# Side-chain swaps in a nanobody against phage antitermination protein Q

Target, phage antitermination protein Q: MKFELETLLEWWADWSAKREDNGLGFGCSRFNRLMASGELPPRDDFRVLLPYGVDGDGIGSLVDQAICRLNPNRRQVIMVEYQRIGTQEAKAKALGITRKAYERRLSNARLNLVADLSVKKLLKAY

Starting nanobody, numbered sequentially along the chain: QVQLVETGGGLVQPGGSLRLSCTASGFALGLYLVTWYRQAPGKQRELVAVITARENTANYTDSVRGRFTISRDNTKNMVYLQMNSLKPEDTAVYYCNVPRLDSWGQGTQVTVSS

Predicted structure:
């Protein structure tokens, strides 16, 4: 199955939100925090079997790790864009930057994700 | 309170067409990524199509690409699966799902038989 970047990011946002509902808090490295605490979260609540044998938890975790590799500004705009409701104007205002700066950071973040080796394997892959 | 209902299934000859509908109640379907799955007897449920909330980006499993089209109409609170050039291999119960809400419909049977 081929994935578009927007589909991966929406899947990640939904996956992340469900784990946040069951867990400690907001963050792109939520799995890593749980591993550091010595506790594993419940795993079986929301599995999706894909035609390529990739489970929805696996997609969510892989995309989350790629988002964690972004610099802080790029990571922040990805999180705000996909995990919050609202217009880009409202989101830029909430971050204290111009809409044009917001759009530029978002575009750069998406370019970095497309180039990420783990994400690249999911994008329009055979 | 939150409910999904699939309609539009039925019996059709190979090469025929069907249009499945997924109707939501209790929430705005347009805010969410929506998927279609199918399950044939004795097989695991498989992903068929995905439509994103943000830009209506559609993705399809390879076996249906070019034959099926997922779309939505937010004014009717509905998502559709247009199925063309149907094959016996498409015979299954079809489900719509909103993963964020863990919301599933009861399914609609599609049977493609000569």
């Amino acid at each position: 199955m081929k994935f578009e970047l927007e589909t991966l990011l929406e899947w990640w946002a939904d996956w992340s939100a469900k784990r946040e509902d069951n867990g400690l808090g907001f963050g792109c490295s939520r799995f890593n925090r749980l591993m550091a605490s010595g506790e594993l979260p419940p795993r079986d609540d929301f599995r999706v079997l894909l035609p390529y044998g990739v489970d929805g938890d696996g997609i969510g975790s892989l995309v989350d790790q790629a988002i964690c590799r972004l610099n802080p500004n790029r990571r922040q705009v990805i999180m705000v864009e996909y995990q919050r409701i609202g217009t880009q104007e409202a989101k830029a205002k909430a971050l204290g930057i111009t809409r044009k700066a917001y759009e530029r950071r978002l575009s750069n973040a998406r370019l970095n994700l497309v180039a990420d080796l783990s994400v690249k394997k999911l994008l329009k892959a055979y | 309170q939150v409910q999904l209902v699939e309609t539009g299934g039925g019996l059709v000859q190979p090469g025929g067409s069907l249009r499945l509908s997924c109707t939501a109640s209790g929430f705005a379907l347009g805010l969410y990524l929506v998927t279609w799955y199918r399950q044939a007897p004795g097989k695991q449920r498989e992903l068929v199509a995905v439509i994103t909330a943000r830009e209506n980006t559609a993705n399809y499993t390879d076996s249906v690409r070019g034959r099926f089209t997922i779309s939505r109409d937010n004014t009717k609170n509905m998502v559709y699966l247009q199925m063309n050039s149907l094959k016996p291999e498409d015979t299954a119960v079809y489900y719509c799902n909103v993963p964020r809400l863990d919301s599933w419909g009861q399914g609609t049977q599609v049977t493609v038989s000569s």

Nothing here was measured: all structures and effects on binding are model predictions.

## The CDR loops and the target's N-terminal region

Val50→Tyr with Arg100→Gly yields a much looser predicted binder than the starting design. In CDR3, Arg100 lies against target Asp14 and Ala17 and forms a salt bridge with Asp21, which glycine cannot do. Val50, in CDR2, only grazes target Met1 and Thr7. The mutant has no reliable pose, and the two swaps' effects cannot be separated.

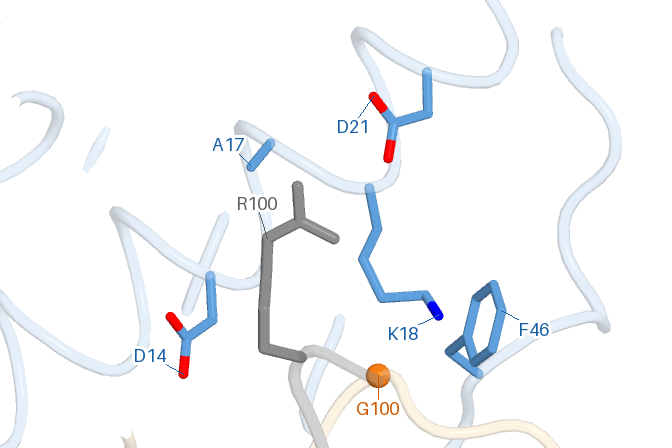
Arg100→Gly overlaid on the earlier pose, with the old side chain gray, the new residue orange and target residues, including Asp14, Ala17 and Asp21, blue. Dashes in these pictures mark polar contacts in a single prediction; the text follows the consensus of the predictions, so the two can differ.

The model suggests that Ala53→Gln with Asn59→Gln, both in CDR2, loosens binding. Ala53 makes a backbone hydrogen bond to target Glu10, while Asn59 rests on target Phe3 and Thr7 and hydrogen-bonds to the latter. A longer amide at 59 might misplace that bond, but the mutant's pose is too uncertain to tell.

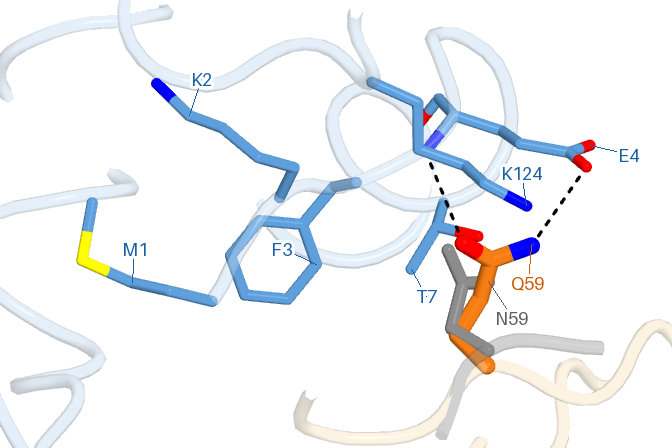
Asn59→Gln near target Phe3, Glu4 and Thr7.

Predicted affinity following Ala53→Tyr and Arg100→Met falls sharply. Methionine keeps much of arginine's length but has no charge to pair with target Asp21, and tyrosine adds a ring beside target Glu10. No dependable pose emerges, and either swap could be responsible.

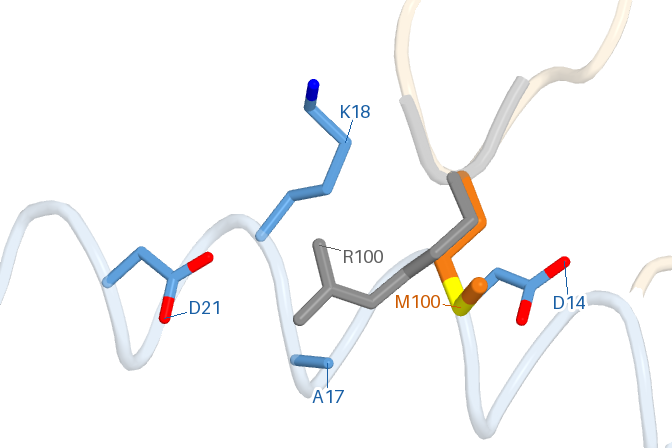
Arg100→Met overlaid on the earlier pose, near target Asp14, Ala17 and Asp21.

At a first look, Thr52→His with Asn59→Lys seems to hurt predicted binding badly. Thr52, in CDR2, sits against target Thr7 and Glu10 on a helix, where an imidazole ring may not fit. Lysine also replaces the amide that bonds to target Thr7. The model cannot place this mutant with confidence.

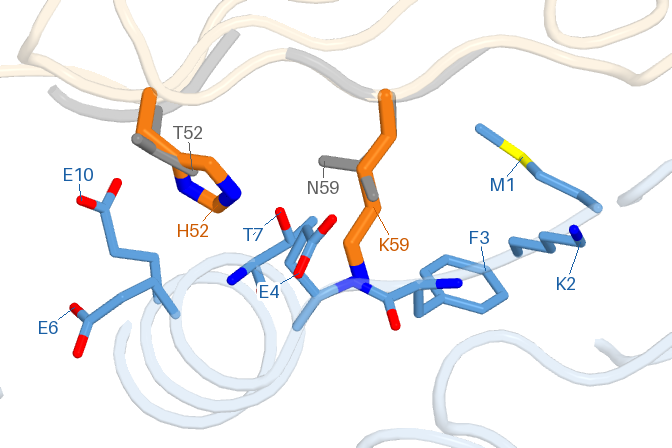
Thr52→His and Asn59→Lys overlaid on the earlier pose, near target Phe3, Thr7 and Glu10.

The main point about Thr52→His with Asn59→Ala is that it greatly weakens the predicted interaction, again leaving no settled pose. A similar result with a long or a tiny residue at 59 casts suspicion on His52, although both mutants also give up the asparagine.

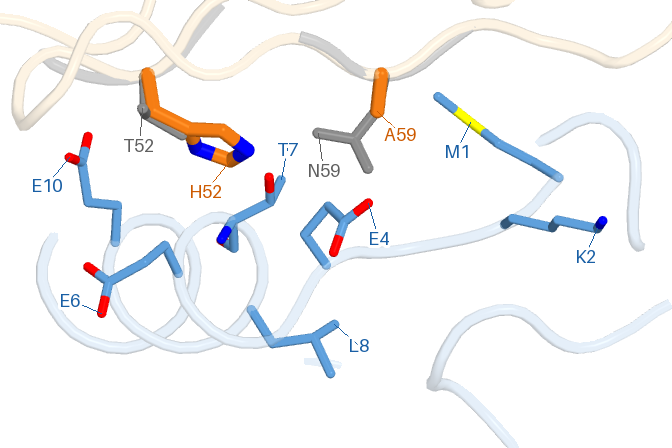
Thr52→His and Asn59→Ala overlaid on the earlier pose, near target Glu4, Thr7 and Glu10.

Leu33→Met with Ala53→Lys yields a tighter predicted binder. In CDR1, Met33 covers target Glu10 and Trp11 as leucine did. Lys53 keeps the backbone bond to target Glu10 and now also lies against that residue, while binder Thr52 and Thr57 gain contact with target Glu6. A positive charge plausibly suits this acidic surface, though neither swap is tested alone. Both carry forward in the new running best.

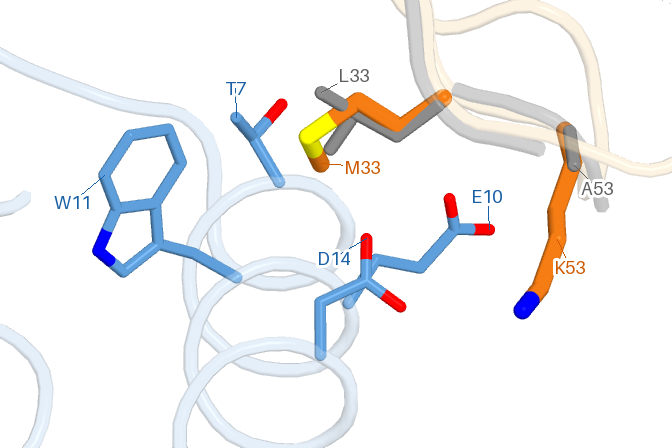
Leu33→Met and Ala53→Lys near target Glu10, Trp11 and Asp14.

The model suggests that Lys53→Asp, versus the running best, loosens binding greatly. The swap replaces the long, positive side chain on target Glu10 with a short carboxylate, with target Asp14 also nearby. Repulsion is a reasonable inference, though no trustworthy pose is available to confirm it.

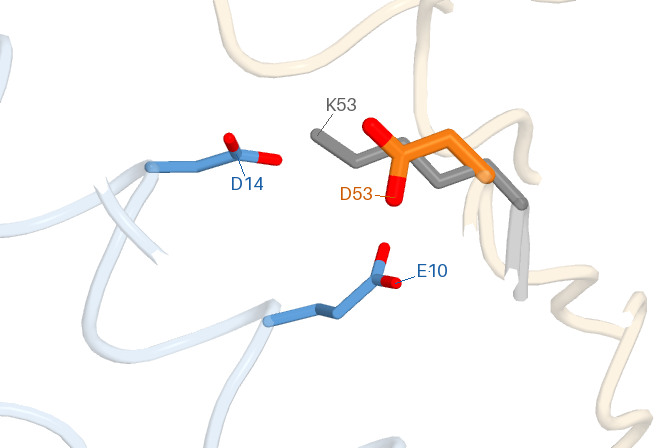
Lys53→Asp near target Glu10 and Asp14.

Predicted affinity following Val50→Asn and Asn59→Met stays about the same. Asn50 only brushes target Thr7, on which valine rested. Met59 gives up the hydrogen bond to Thr7 and the contact with target Glu4, but stays on Phe3 and Thr7 and reaches Met1. Binder Tyr37 also meets target Val48. New nonpolar contacts may offset the losses, so the hydrogen bond appears dispensable. Neither swap is kept.

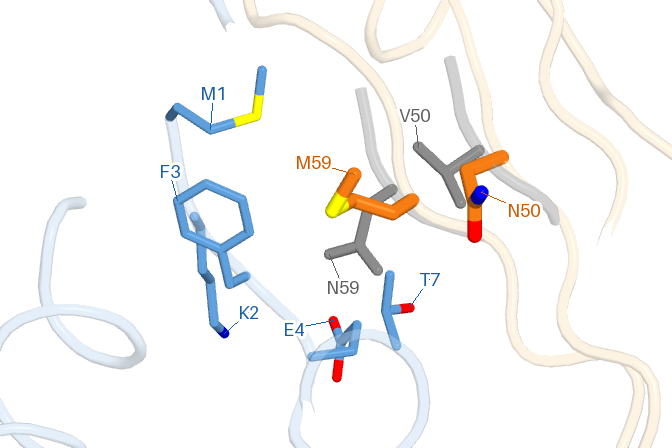
Val50→Asn and Asn59→Met near target Met1, Phe3 and Thr7.

## CDR3, CDR2 and the acidic helical surface

At a first look, Arg100→Lys seems to hurt predicted binding. Lysine still touches target Asp14 but loses Ala17 and the salt bridge to Asp21. Elsewhere, binder Glu55 replaces Thr57 against target Glu6. Charge alone appears insufficient at 100, and arginine's reach and broad guanidinium group probably matter.

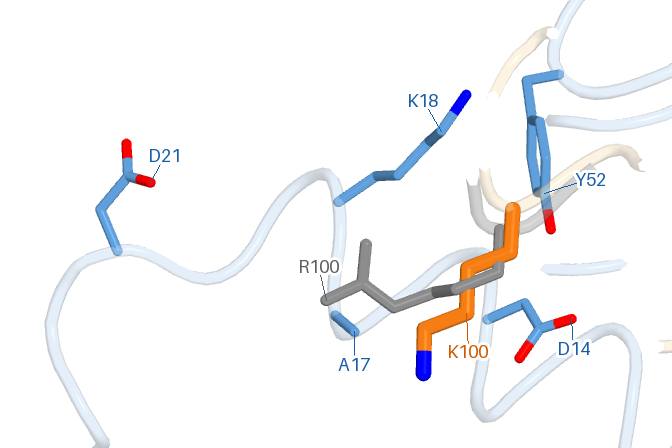
Arg100→Lys near target Asp14, Ala17 and Asp21.

The main point about Arg54→Glu is that it weakens the predicted interaction. Arg54, in CDR2, forms salt bridges with target Glu6 and Glu81, lies against Tyr82 and bonds to Glu10 through the backbone. The mutant's pose is unresolved, but a carboxylate among these acids would be expected to cost more than it gains by removing the like charge near target Arg110.

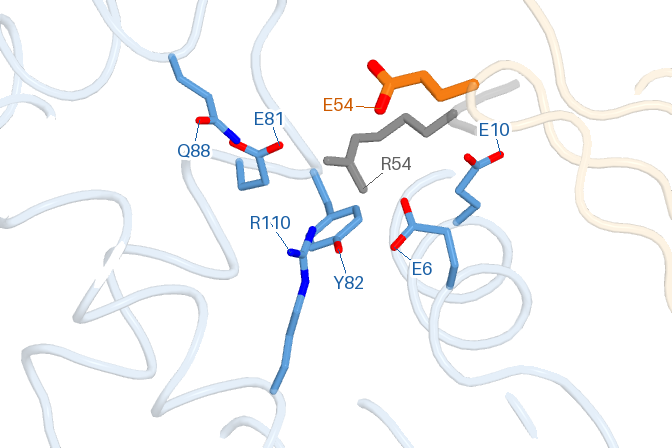
Arg54→Glu near target Glu6, Glu10, Glu81, Tyr82 and Arg110.

Pro99→Met yields a tighter predicted binder. In CDR3, proline offers a backbone hydrogen bond to target Lys18, whereas methionine settles against target Trp11, Asp14 and Trp15. Binder Leu47 and Val50 also reach Trp11 and binder Asp102 meets Lys18, while Thr52 and Thr57 leave target Glu6. Covering the tryptophan rings with a flexible, nonpolar chain likely outweighs the losses. Met99 joins the running best.

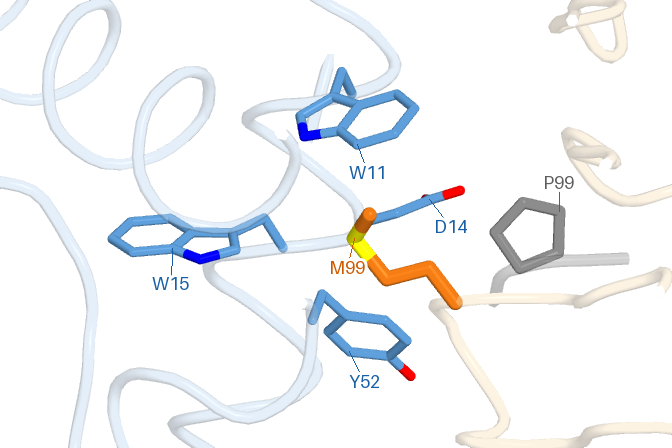
Pro99→Met near target Trp11, Asp14, Trp15 and Tyr52.

The model suggests that Val50→Arg with Arg54→Lys loosens binding greatly. Val50 now lies on target Thr7 and Trp11, probably a poor place for a large, charged group. Lysine at 54 keeps the charge but may not span target Glu6 and Glu81 as arginine does. No credible pose distinguishes these explanations.

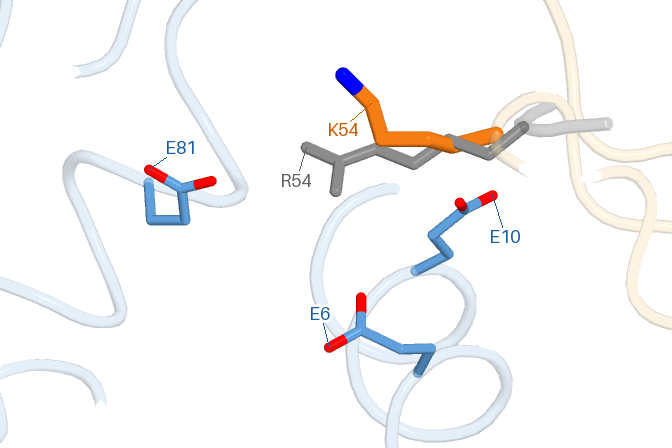
Arg54→Lys overlaid on the earlier pose, near target Glu6, Glu10 and Glu81.

Predicted affinity following Thr35→Met and Thr52→His drops steeply, and the pose becomes uncertain. Thr35, in CDR1, makes only marginal contact with target Trp11, and Thr52 rests on target Thr7 and Glu10. His52 again accompanies a large loss, this time with Asn59 intact, which supports crowding at 52 without clearing Met35.

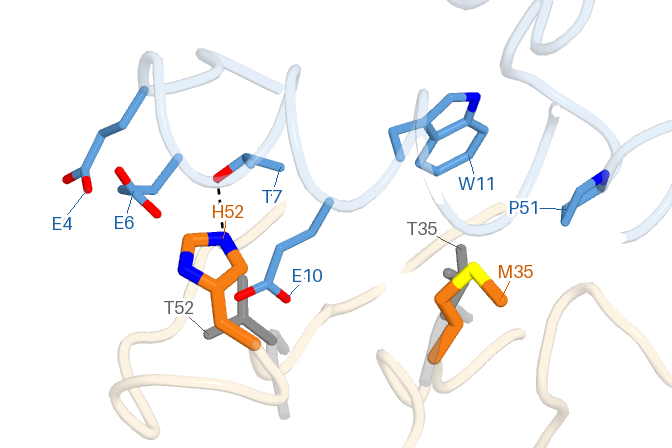
Thr35→Met and Thr52→His near target Thr7, Glu10 and Trp11.

At a first look, Arg100→Glu seems to hurt predicted binding severely. Arginine's salt-bridge partner, target Asp21, and the adjacent target Asp14 would both face a negative charge. The model finds no convincing pose, consistent with repulsion from this acidic patch.

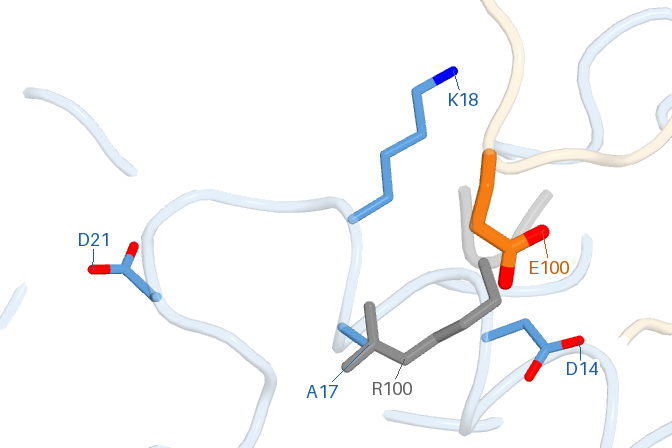
Arg100→Glu near target Asp14, Lys18 and Asp21.

The main point about Arg100→Asn is that it weakens the predicted interaction. The short amide only skims target Asp14, Ala17 and Lys18 and has no salt bridge to Asp21, and binder Asp102 loses its hold on Lys18. The loss is milder than with glutamate, as expected if a neutral residue forfeits attraction without adding repulsion.

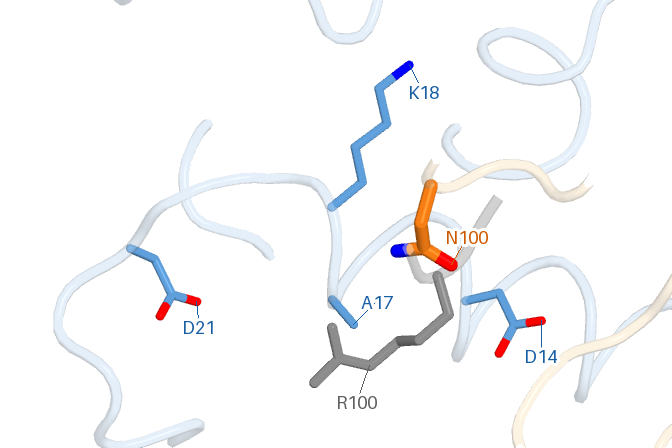
Arg100→Asn near target Asp14, Ala17, Lys18 and Asp21.

## Contacts around target Glu4, Glu6 and Lys18

Glu55→Thr with Asn59→Asp yields a tighter predicted binder. In CDR2, Glu55 has no steady contact, whereas Thr55 rests on target Glu6 without bringing a like charge. Asp59 keeps asparagine's contacts with target Phe3 and Thr7, and adds a hydrogen bond to the Glu4 backbone and a salt bridge to Lys124.

Binder Thr52 and Arg54 also settle onto target Glu6, and Arg54 hydrogen-bonds to target Tyr82. In exchange, binder Val50 leaves target Trp11, and binder Lys53 loses its packing on target Glu10 and a salt bridge to Asp14. Better charge matching may explain the net gain, but the credit cannot be divided. Both swaps enter the running best.

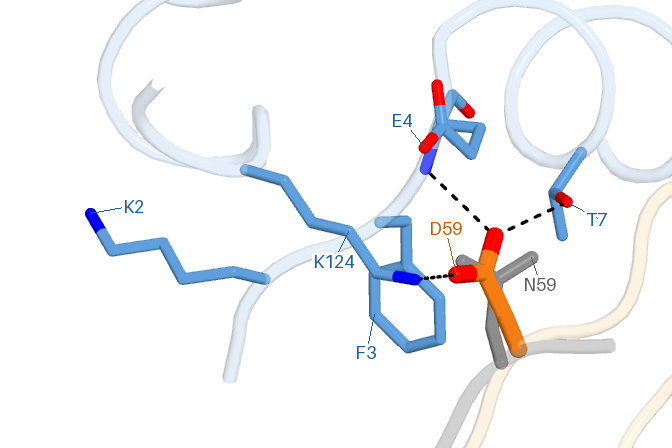
Asn59→Asp near target Phe3, Glu4, Thr7 and Lys124.

The model suggests that Thr52→Lys with Asp102→Trp loosens binding greatly. Thr52 nestles against target Glu6, Thr7 and Glu10, where lysine may be too large despite its complementary charge. In CDR3, tryptophan cannot replace the salt bridge from Asp102 to target Lys18. The mutant lacks a reliable pose, and either swap may account for the loss.

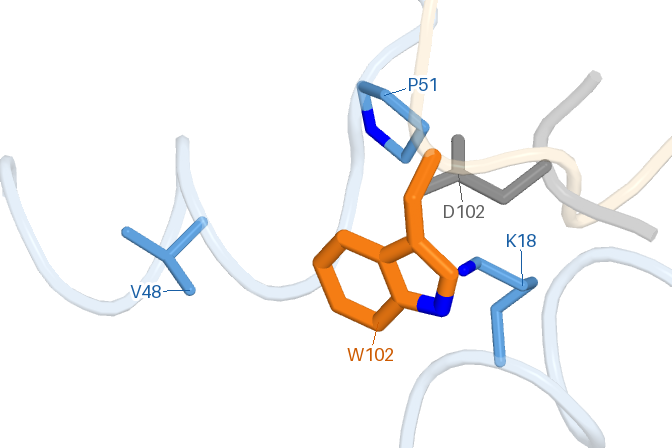
Asp102→Trp overlaid on the earlier pose, near target Lys18, Val48 and Pro51.

Predicted affinity following Thr57→Asn decreases. In CDR2, threonine lies against target Glu4 and Glu6, while asparagine makes only glancing contact with them and Thr7. Binder Arg54 also packs less on Glu6, and the return of binder Lys53 to target Glu10 and Asp14 does not compensate. The branched threonine seems to fill this spot better, and it stays.

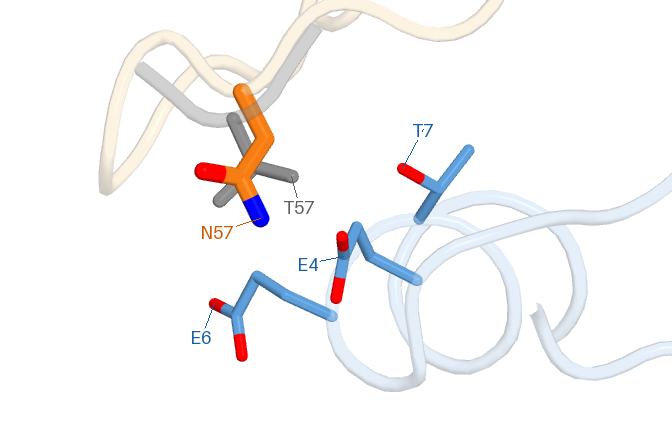
Thr57→Asn near target Glu4, Glu6 and Thr7.

## The interface as a whole

The best design overall carries Leu33→Met, Ala53→Lys, Glu55→Thr, Asn59→Asp and Pro99→Met. It is predicted to bind far better than the starting nanobody, with moderate confidence in the modeled interface.

Final sequence: QVQLVETGGGLVQPGGSLRLSCTASGFALGLYMVTWYRQAPGKQRELVAVITKRTNTADYTDSVRGRFTISRDNTKNMVYLQMNSLKPEDTAVYYCNVMRLDSWGQGTQVTVSS

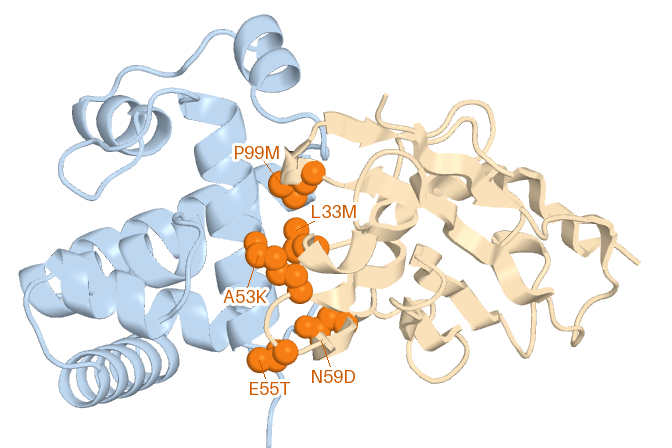
The final complex, with the target pale blue, the binder pale orange and the side chains that differ from the start as orange spheres.

The predictions favor positive side chains along the target's acidic helical face. Binder position 54 suits arginine, bridging target Glu6 and Glu81, and position 53 suits lysine beside target Glu10. At 100, arginine outperforms even lysine and lies on target Asp14 and Ala17, although its salt bridge to Asp21 is not evident in the final model.

The target's tryptophans favor nonpolar cover. Methionine at binder position 99, on target Trp11 and Trp15, is the only gain traced to a single swap, and binder Met33 covers Trp11 as well. Acidic residues suit the flanks, where binder Asp59 pairs with target Lys124 and binder Asp102 with target Lys18. Compact threonines at binder positions 52, 55 and 57 fit around target Glu6.

The predictions argue against acids at binder positions 53, 54 and 100, and against asparagine at 57 or 100. Large side chains at 50 and 52 also appear best avoided, though that evidence comes entirely from paired swaps.